# Editing an antibody Fv against an ArnR1-like winged helix-turn-helix domain

A helical glutamate, flanked by leucines and arginines, marked the site on the target, an ArnR1-like winged helix-turn-helix domain-containing protein from Candidatus Marsarchaeota group 2. All structures and binding outcomes described here were computed, not measured.

Target sequence: MGVVGEEEGGAYLKFRVKRWCGGRMRDTVEVAAALVEACMKGEAAHSTLRRRVGLNHESFAVYVEACTAAGLIARTPNGRYSATQRGARFLELQRLREHHIREAETLTEALLHTLTGSGAGQPGGHWWGHADPEWR

Starting Fv: VH: QVQLQESGGGLVNLGGSMTLSCVASGFTFERYGMSWVRQTPEKTLELVAAISYQSLVTYYPDTLKGRVTISRDNAKKTLYLQMSSLNFEDTALYYCARSDEESFELAYWGQGTTVTVSS VL: DIELTQSPPSLPVSLGDQVSISCRSSQSVVDGDGNSLLHWYLQKPGQSPKLVIYKASNRASGVPDRFSGSGSGTDFTLKISRVAAEDLGLYFCSQSLQINRTFGSGTKLEIK

A model of the two together, with the target as the first chain:
Amino acid sequence: MGVVGEEEGGAYLKFRVKRWCGGRMRDTVEVAAALVEACMKGEAAHSTLRRRVGLNHESFAVYVEACTAAGLIARTPNGRYSATQRGARFLELQRLREHHIREAETLTEALLHTLTGSGAGQPGGHWWGHADPEWR
Amino acid sequence: QVQLQESGGGLVNLGGSMTLSCVASGFTFERYGMSWVRQTPEKTLELVAAISYQSLVTYYPDTLKGRVTISRDNAKKTLYLQMSSLNFEDTALYYCARSDEESFELAYWGQGTTVTVSS
Amino acid sequence: DIELTQSPPSLPVSLGDQVSISCRSSQSVVDGDGNSLLHWYLQKPGQSPKLVIYKASNRASGVPDRFSGSGSGTDFTLKISRVAAEDLGLYFCSQSLQINRTFGSGTKLEIK
């Protein structure tokens, strides 16, 4: 078995990658983008916005302060929050990032399939991760 | 030079539908957010819809939600506005405009296309 | 939503006059970098709006230096020294801070 990162790199030769190991938890950017998206529906009160994003009170306060300071949302005089154009640009970039992450995951699966080998599993037919002969 | 040219306006019946188009040239269309802004007979300017450069974010004012759809085809350098359930308040001159990427001002506007809603 | 109040609604002038147009926003238009996202447009008769001033005080390309913008936060002024015939028309302020972009009601600059 080789090692990770050198053709040899241990992880590559071990042929295991957890498909969803980071996919269940939102990272900081995903949460910030969700906050902007929640404000896109119109000005929202603090409690309504917290429910839309699905955060506990402590986490929500941290994200609201950070997003407001970064100019992604703006507090209105009546204590509500609105989306800014900077926030909309941030949301666009996160959605684009998410698209590219999914594309990278698809390519990773194809590469791992080539290394672990399965002739029957590939669209278009003859892609072997097993082996050749590791391509099953 | 930057050019934006709207088309598709005209007379439309109350409750009707129509689609406006805006063809862009002279700049990298797919790198800019775009908006539709209308001017009423009273000369009031109002945002109708906005779309991000890759179409992943759209925005509509509350009074227009459900009746308008903004879209773009970056390969054709074309912006679209679909409107339905038209009423007399929709009578206006409709502009497409390009948003700046940093401060979002509308530096470039088309010549506009007129929509007139009649009974 | 941010409401922009322009005054005066009509401004009769003689050519060569110095004039000022006011725009007041109902809340701050300052972005996360400290810029006031307040812009001024001129719409000449029969034409589309043209950008004159962006970010409160920056002249757009090709705009003469007799145009100047000032203010920050909520109170903004467009000043024209020595009004020329080509300056006549309808002036709008606009904010680009919020996703719901809004415009002032307009100021018509016209000959007395």

Numbering is sequential along each chain. The prefixes H: and L: mark the binder's heavy and light chains, and unprefixed residues belong to the target. Initially, CDR-H2 met the glutamate, E92, while CDR-H3 lay against Q85 and R86. CDR-L1 formed salt bridges with R86, and CDR-L3 ran along A83 to Q85. Each variant was made from, and compared with, the best design so far, called the baseline.

## 1. L:G32A + L:Q98S

In this model, L:G32A + L:Q98S appeared to leave the Fv better at binding the target. In CDR-L1, the glycine had only grazed the target, whereas alanine packed on A70, plausibly through its added methyl group. In CDR-L3, serine gave up the glutamine's hydrogen bond to S82. Neither edit was tested alone, and both entered the baseline.

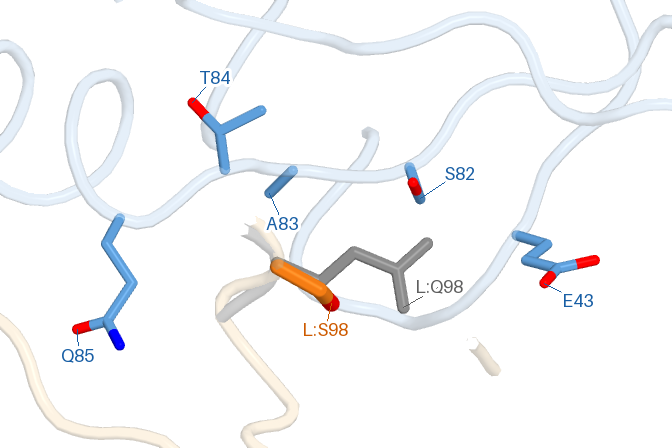
L:Q98S near E43, S82, A83, T84 and Q85, with the old side chain gray, the new one orange and target residues blue. Only one of the repeated predictions is pictured each time, with dashes for its possible hydrogen bonds; a bond that most other predictions lack is treated as absent in the text.

## 2. H:F104W + L:S98P

The H:F104W + L:S98P variant was predicted to bind worse and was set aside. Tryptophan extended the CDR-H3 packing from Q85 and R86 to R89, and proline made a backbone hydrogen bond to Q85. However, L:S96 lost its own bond to Q85 and L:A32 left A70, which may have outweighed those additions.

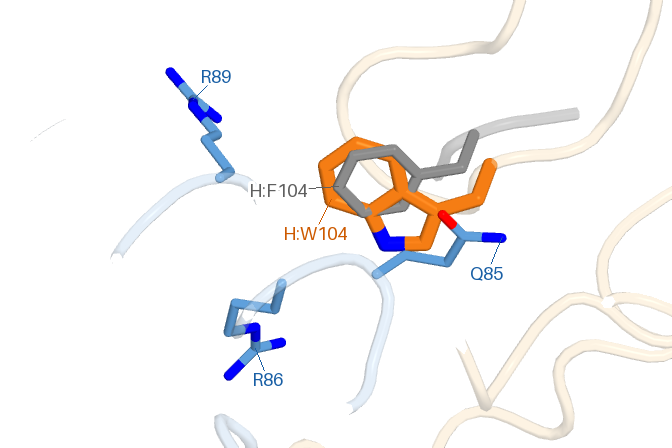
H:F104W with Q85, R86 and R89.

## 3. H:S55H + L:L97V

As a result of H:S55H + L:L97V, predicted affinity fell, so the baseline stood. Histidine in CDR-H2, like serine, merely brushed E92. Valine kept the backbone pairing with Q85 but lost the leucine's packing on T84, probably for lack of reach. The L:S96 bond to Q85 also disappeared.

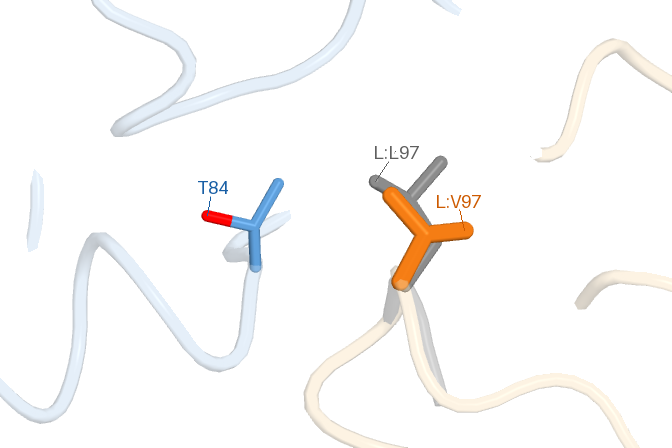
L:L97V beside T84.

## 4. L:L97F + L:I99V

Between the baseline and the L:L97F + L:I99V variant, neither was clearly the better predicted binder, and the baseline was kept. Phenylalanine retained T84 and reached A74. Valine still packed on M40 and A83, exchanging Q85 for T84. The backbone pairing survived at both positions, suggesting that CDR-L3 tolerated these hydrophobic replacements.

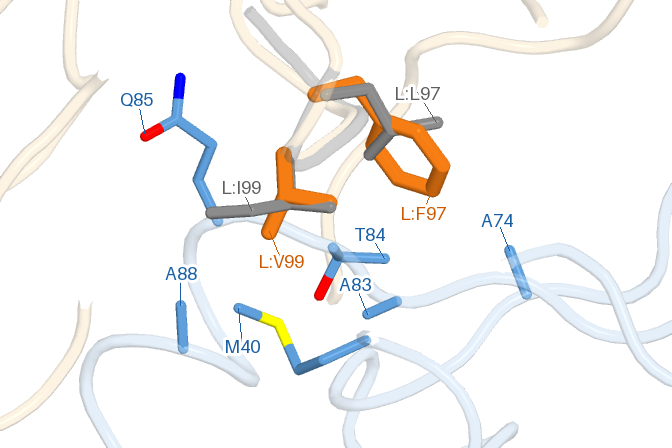
L:I99V and L:L97F with M40, A74, A83, T84, Q85 and A88.

## 5. H:L56I + L:S96P + L:S98T

H:L56I + L:S96P + L:S98T appeared to weaken modelled binding and was not retained. In CDR-H2, isoleucine packed on E92, R95 and L96 as leucine had, but without the backbone hydrogen bonds to E92 and R95. Proline lost the bond to Q85, and threonine, like serine, made only glancing contact. Although L:Q27 gained a hydrogen bond to the R75 backbone, L:L97 left T84, and R86 lost its contacts with H:F104 and L:D31.

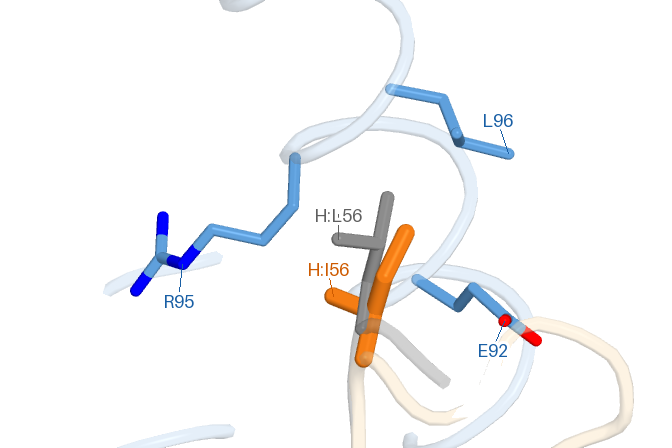
H:L56I with E92, R95 and L96.

## 6. H:Y53F + L:R101T

The H:Y53F + L:R101T variant was expected to bind about as well as the baseline, which stayed in place. Tyrosine had packed only on E92, while the less polar phenylalanine also reached R89, L93 and L96. Threonine hydrogen-bonded to Q85, which the CDR-L3 arginine had scarcely touched. H:F104 gained packing on R89, but H:E101 lost its backbone bond there, possibly offsetting the gains.

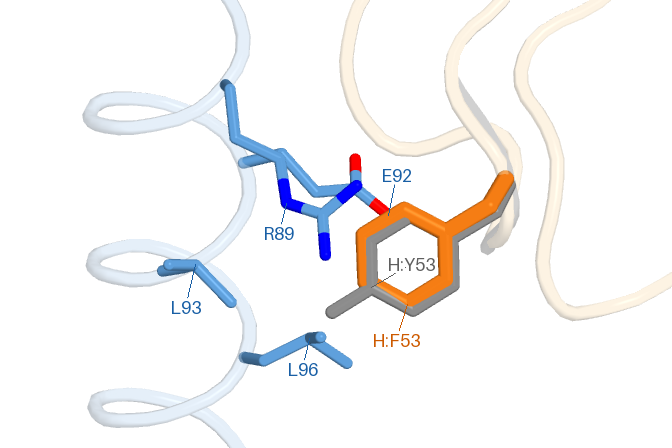
H:Y53F with R89, E92, L93 and L96.

## 7. H:L56F + H:V57Q + L:L97T

With H:L56F + H:V57Q + L:L97T, predicted affinity dropped sharply, and the variant was discarded. Both new CDR-H2 side chains preserved the earlier packing, but the backbone hydrogen bonds from these positions to E92 and R95 were gone. Threonine, like valine before it, failed to pack on T84. H:Y59 also left M40, and the L:D31 salt bridge to R86 broke. Packing alone seemed insufficient to seat CDR-H2.

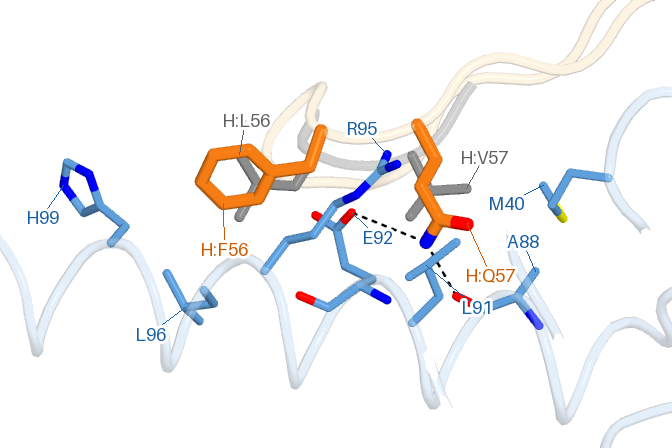
H:V57Q and H:L56F with M40, A88, L91, E92, R95, L96 and H99.

## 8. H:Y53W + H:L56T + H:F104L

Between the baseline and H:Y53W + H:L56T + H:F104L, the better predicted binder was the baseline, which was kept. Tryptophan added a hydrogen bond to E92 and packing on L96. Threonine also hydrogen-bonded to E92, but lost the leucine's packing and backbone bond there. Leucine at H:104 held Q85 but not R86. The new polar contacts apparently did not repay these losses.

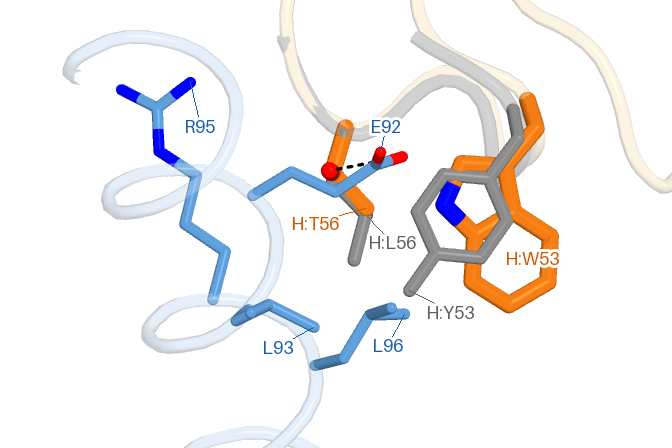
H:L56T and H:Y53W with E92, L93, R95 and L96.

## 9. H:L56N + L:D33E + L:S98N

In this model, H:L56N + L:D33E + L:S98N left the Fv far worse at binding, and the edits were dropped. No reliable pose emerged, so new contacts could not explain the result. Asparagine replaced a leucine that had packed on E92, R95 and L96, and glutamate lengthened a salt-bridge partner of R86. Either could have mattered, as could the change at the lightly engaged L:S98.

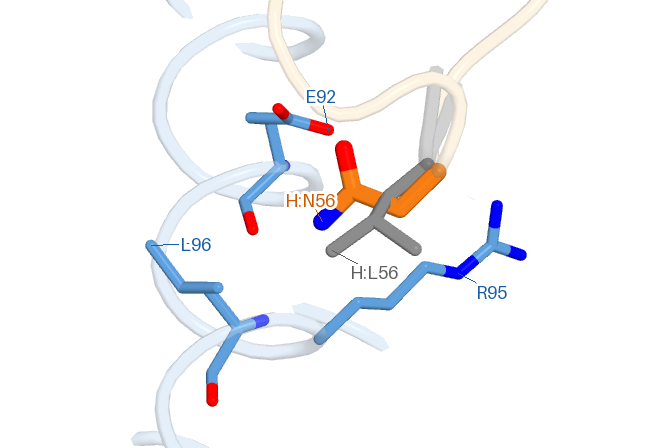
H:L56N near E92, R95 and L96, with the variant laid onto the baseline pose.

## 10. L:A32N + L:I99K + L:R101S

The L:A32N + L:I99K + L:R101S variant was predicted to bind much more weakly and was rejected. It too could not be placed confidently on the target. Previously, L:A32 had packed on A70, L:I99 had packed on M40, A83 and Q85, and L:R101 had made little contact. A charged lysine against nonpolar M40 and A83 was a plausible liability, though it was not tested alone.

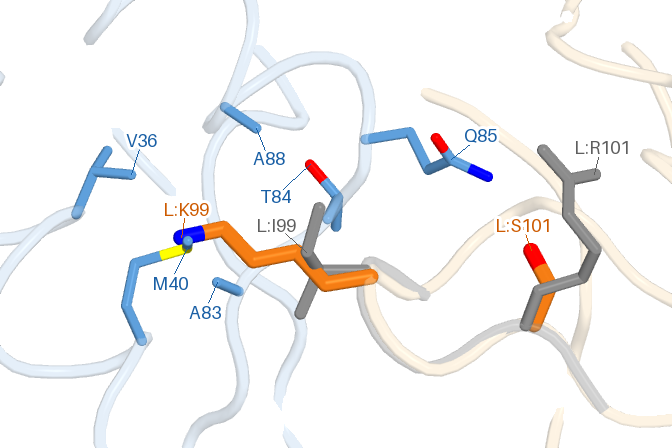
L:I99K and L:R101S near V36, M40, A83, T84, Q85 and A88, with the variant superposed on the baseline pose.

## 11. H:F104E + L:D33N + L:I99F

As a result of H:F104E + L:D33N + L:I99F, computed affinity fell steeply, leaving the baseline unchanged. Glutamate lost the ring's packing on Q85 and R86 and found no stable partner, despite the nearby positive charge. Neutral asparagine gave up the salt bridge to R86. Phenylalanine at L:99 kept M40 and A83 and reached A88, but H:Y59 left M40 and L:S96 lost its bond to Q85. The weakened hold on R86 probably contributed.

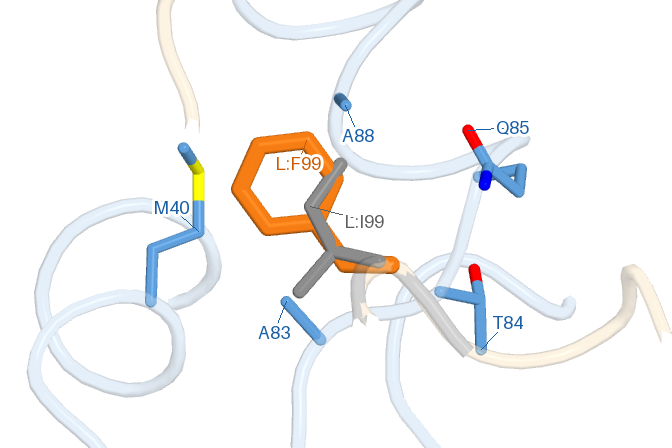
L:I99F with M40, A83, T84, Q85 and A88.

## 12. H:L56V + H:V57P

Between the baseline and H:L56V + H:V57P, the baseline was by far the better predicted binder and remained in use. The shorter valine lost the leucine's packing and backbone bonds, only skimming E92. Proline extended its packing to M40 and A88 but, lacking an amide hydrogen, lost the backbone bond to E92. H:Y59 left M40, and a new backbone bond from H:Y53 to E92 evidently did not compensate.

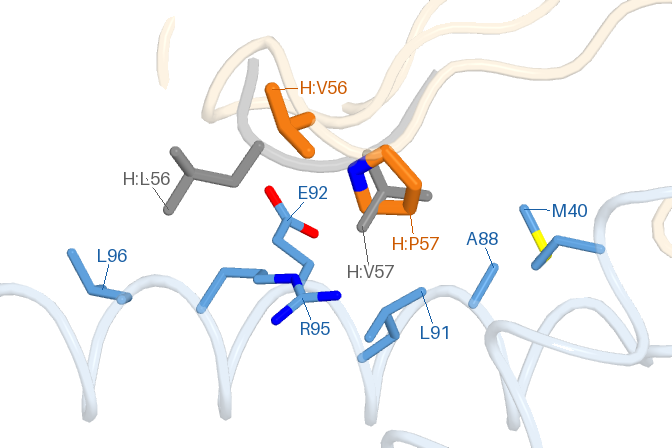
H:V57P and H:L56V with M40, A88, L91, E92, R95 and L96.

## 13. H:V57L + H:E101F

H:V57L + H:E101F appeared to reduce modelled binding and was not carried forward. Leucine kept L91 and gained M40 and A88, but lost the valine's packing and backbone bond to E92. In CDR-H3, phenylalanine retained the backbone bond to R89 and packed on it, as H:F104 now did too. Disengagement from E92 and the loss of the L:D31 salt bridge to R86 may have outweighed the extra packing.

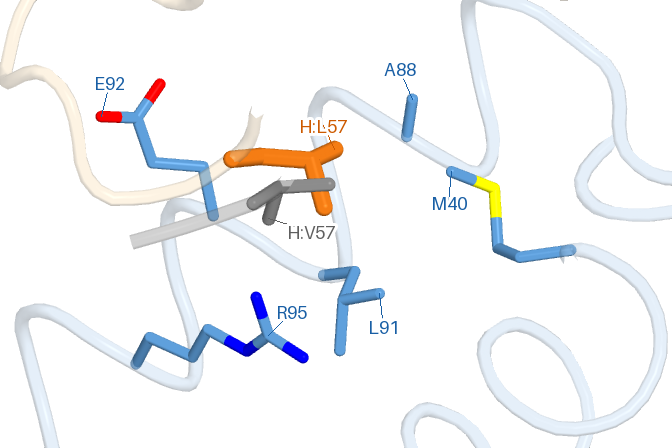
H:V57L with M40, A88, L91, E92 and R95.

## 14. H:S52G + H:Y53F + H:E101P

The H:S52G + H:Y53F + H:E101P variant was predicted to bind better and became the baseline. Glycine surrendered the serine's hydrogen bond and packing on E92, but H:F53 and H:S55 gained backbone bonds to it, and the phenylalanine reached L93 and L96. Proline lost the backbone bond to R89, and H:Y59 left M40. Removing the serine side chain may have let CDR-H2 settle around E92. H:Y53F had brought no gain in variant 6, so its value may have depended on the accompanying edits.

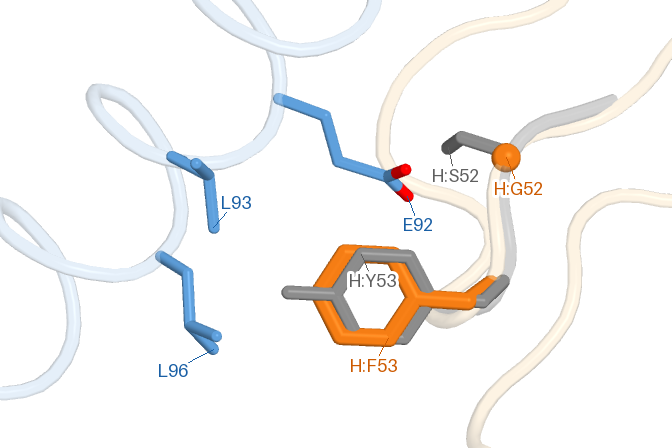
H:Y53F and H:S52G with E92, L93 and L96.

## The resulting design

The best design combined L:G32A + L:Q98S with H:S52G + H:Y53F + H:E101P. It was predicted to bind far better than the starting Fv, with a confidently modelled interface.

Final Fv: VH: QVQLQESGGGLVNLGGSMTLSCVASGFTFERYGMSWVRQTPEKTLELVAAIGFQSLVTYYPDTLKGRVTISRDNAKKTLYLQMSSLNFEDTALYYCARSDPESFELAYWGQGTTVTVSS VL: DIELTQSPPSLPVSLGDQVSISCRSSQSVVDADGNSLLHWYLQKPGQSPKLVIYKASNRASGVPDRFSGSGSGTDFTLKISRVAAEDLGLYFCSQSLSINRTFGSGTKLEIK

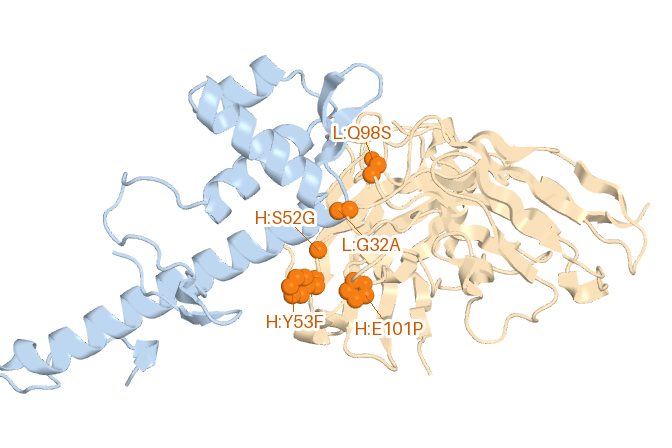
The final complex, with the target pale blue, the binder pale orange and side chains that differ from the start as orange spheres.

## What the predictions favored

The predictions favored a CDR-H2 that held E92 through backbone hydrogen bonds from H:53 to H:56, with glycine at H:52 and hydrophobic H:F53, H:L56 and H:V57 covering L91, L93, R95 and L96. R86 was best served by aspartates at L:31 and L:33 and phenylalanine at H:104, with the small L:A32 resting on A70. Along A83 to Q85, the preferred CDR-L3 paired backbone to backbone, with leucine or phenylalanine at L:97 to reach T84 and isoleucine or valine at L:99 against M40.

The predictions disfavored replacing H:L56 or H:V57, shortening L:L97, placing charge at L:99 or H:104, and neutralizing L:D33, although each was seen only alongside other edits. Extra packing generally did not help when it came at the expense of backbone hydrogen bonds or a salt bridge to R86.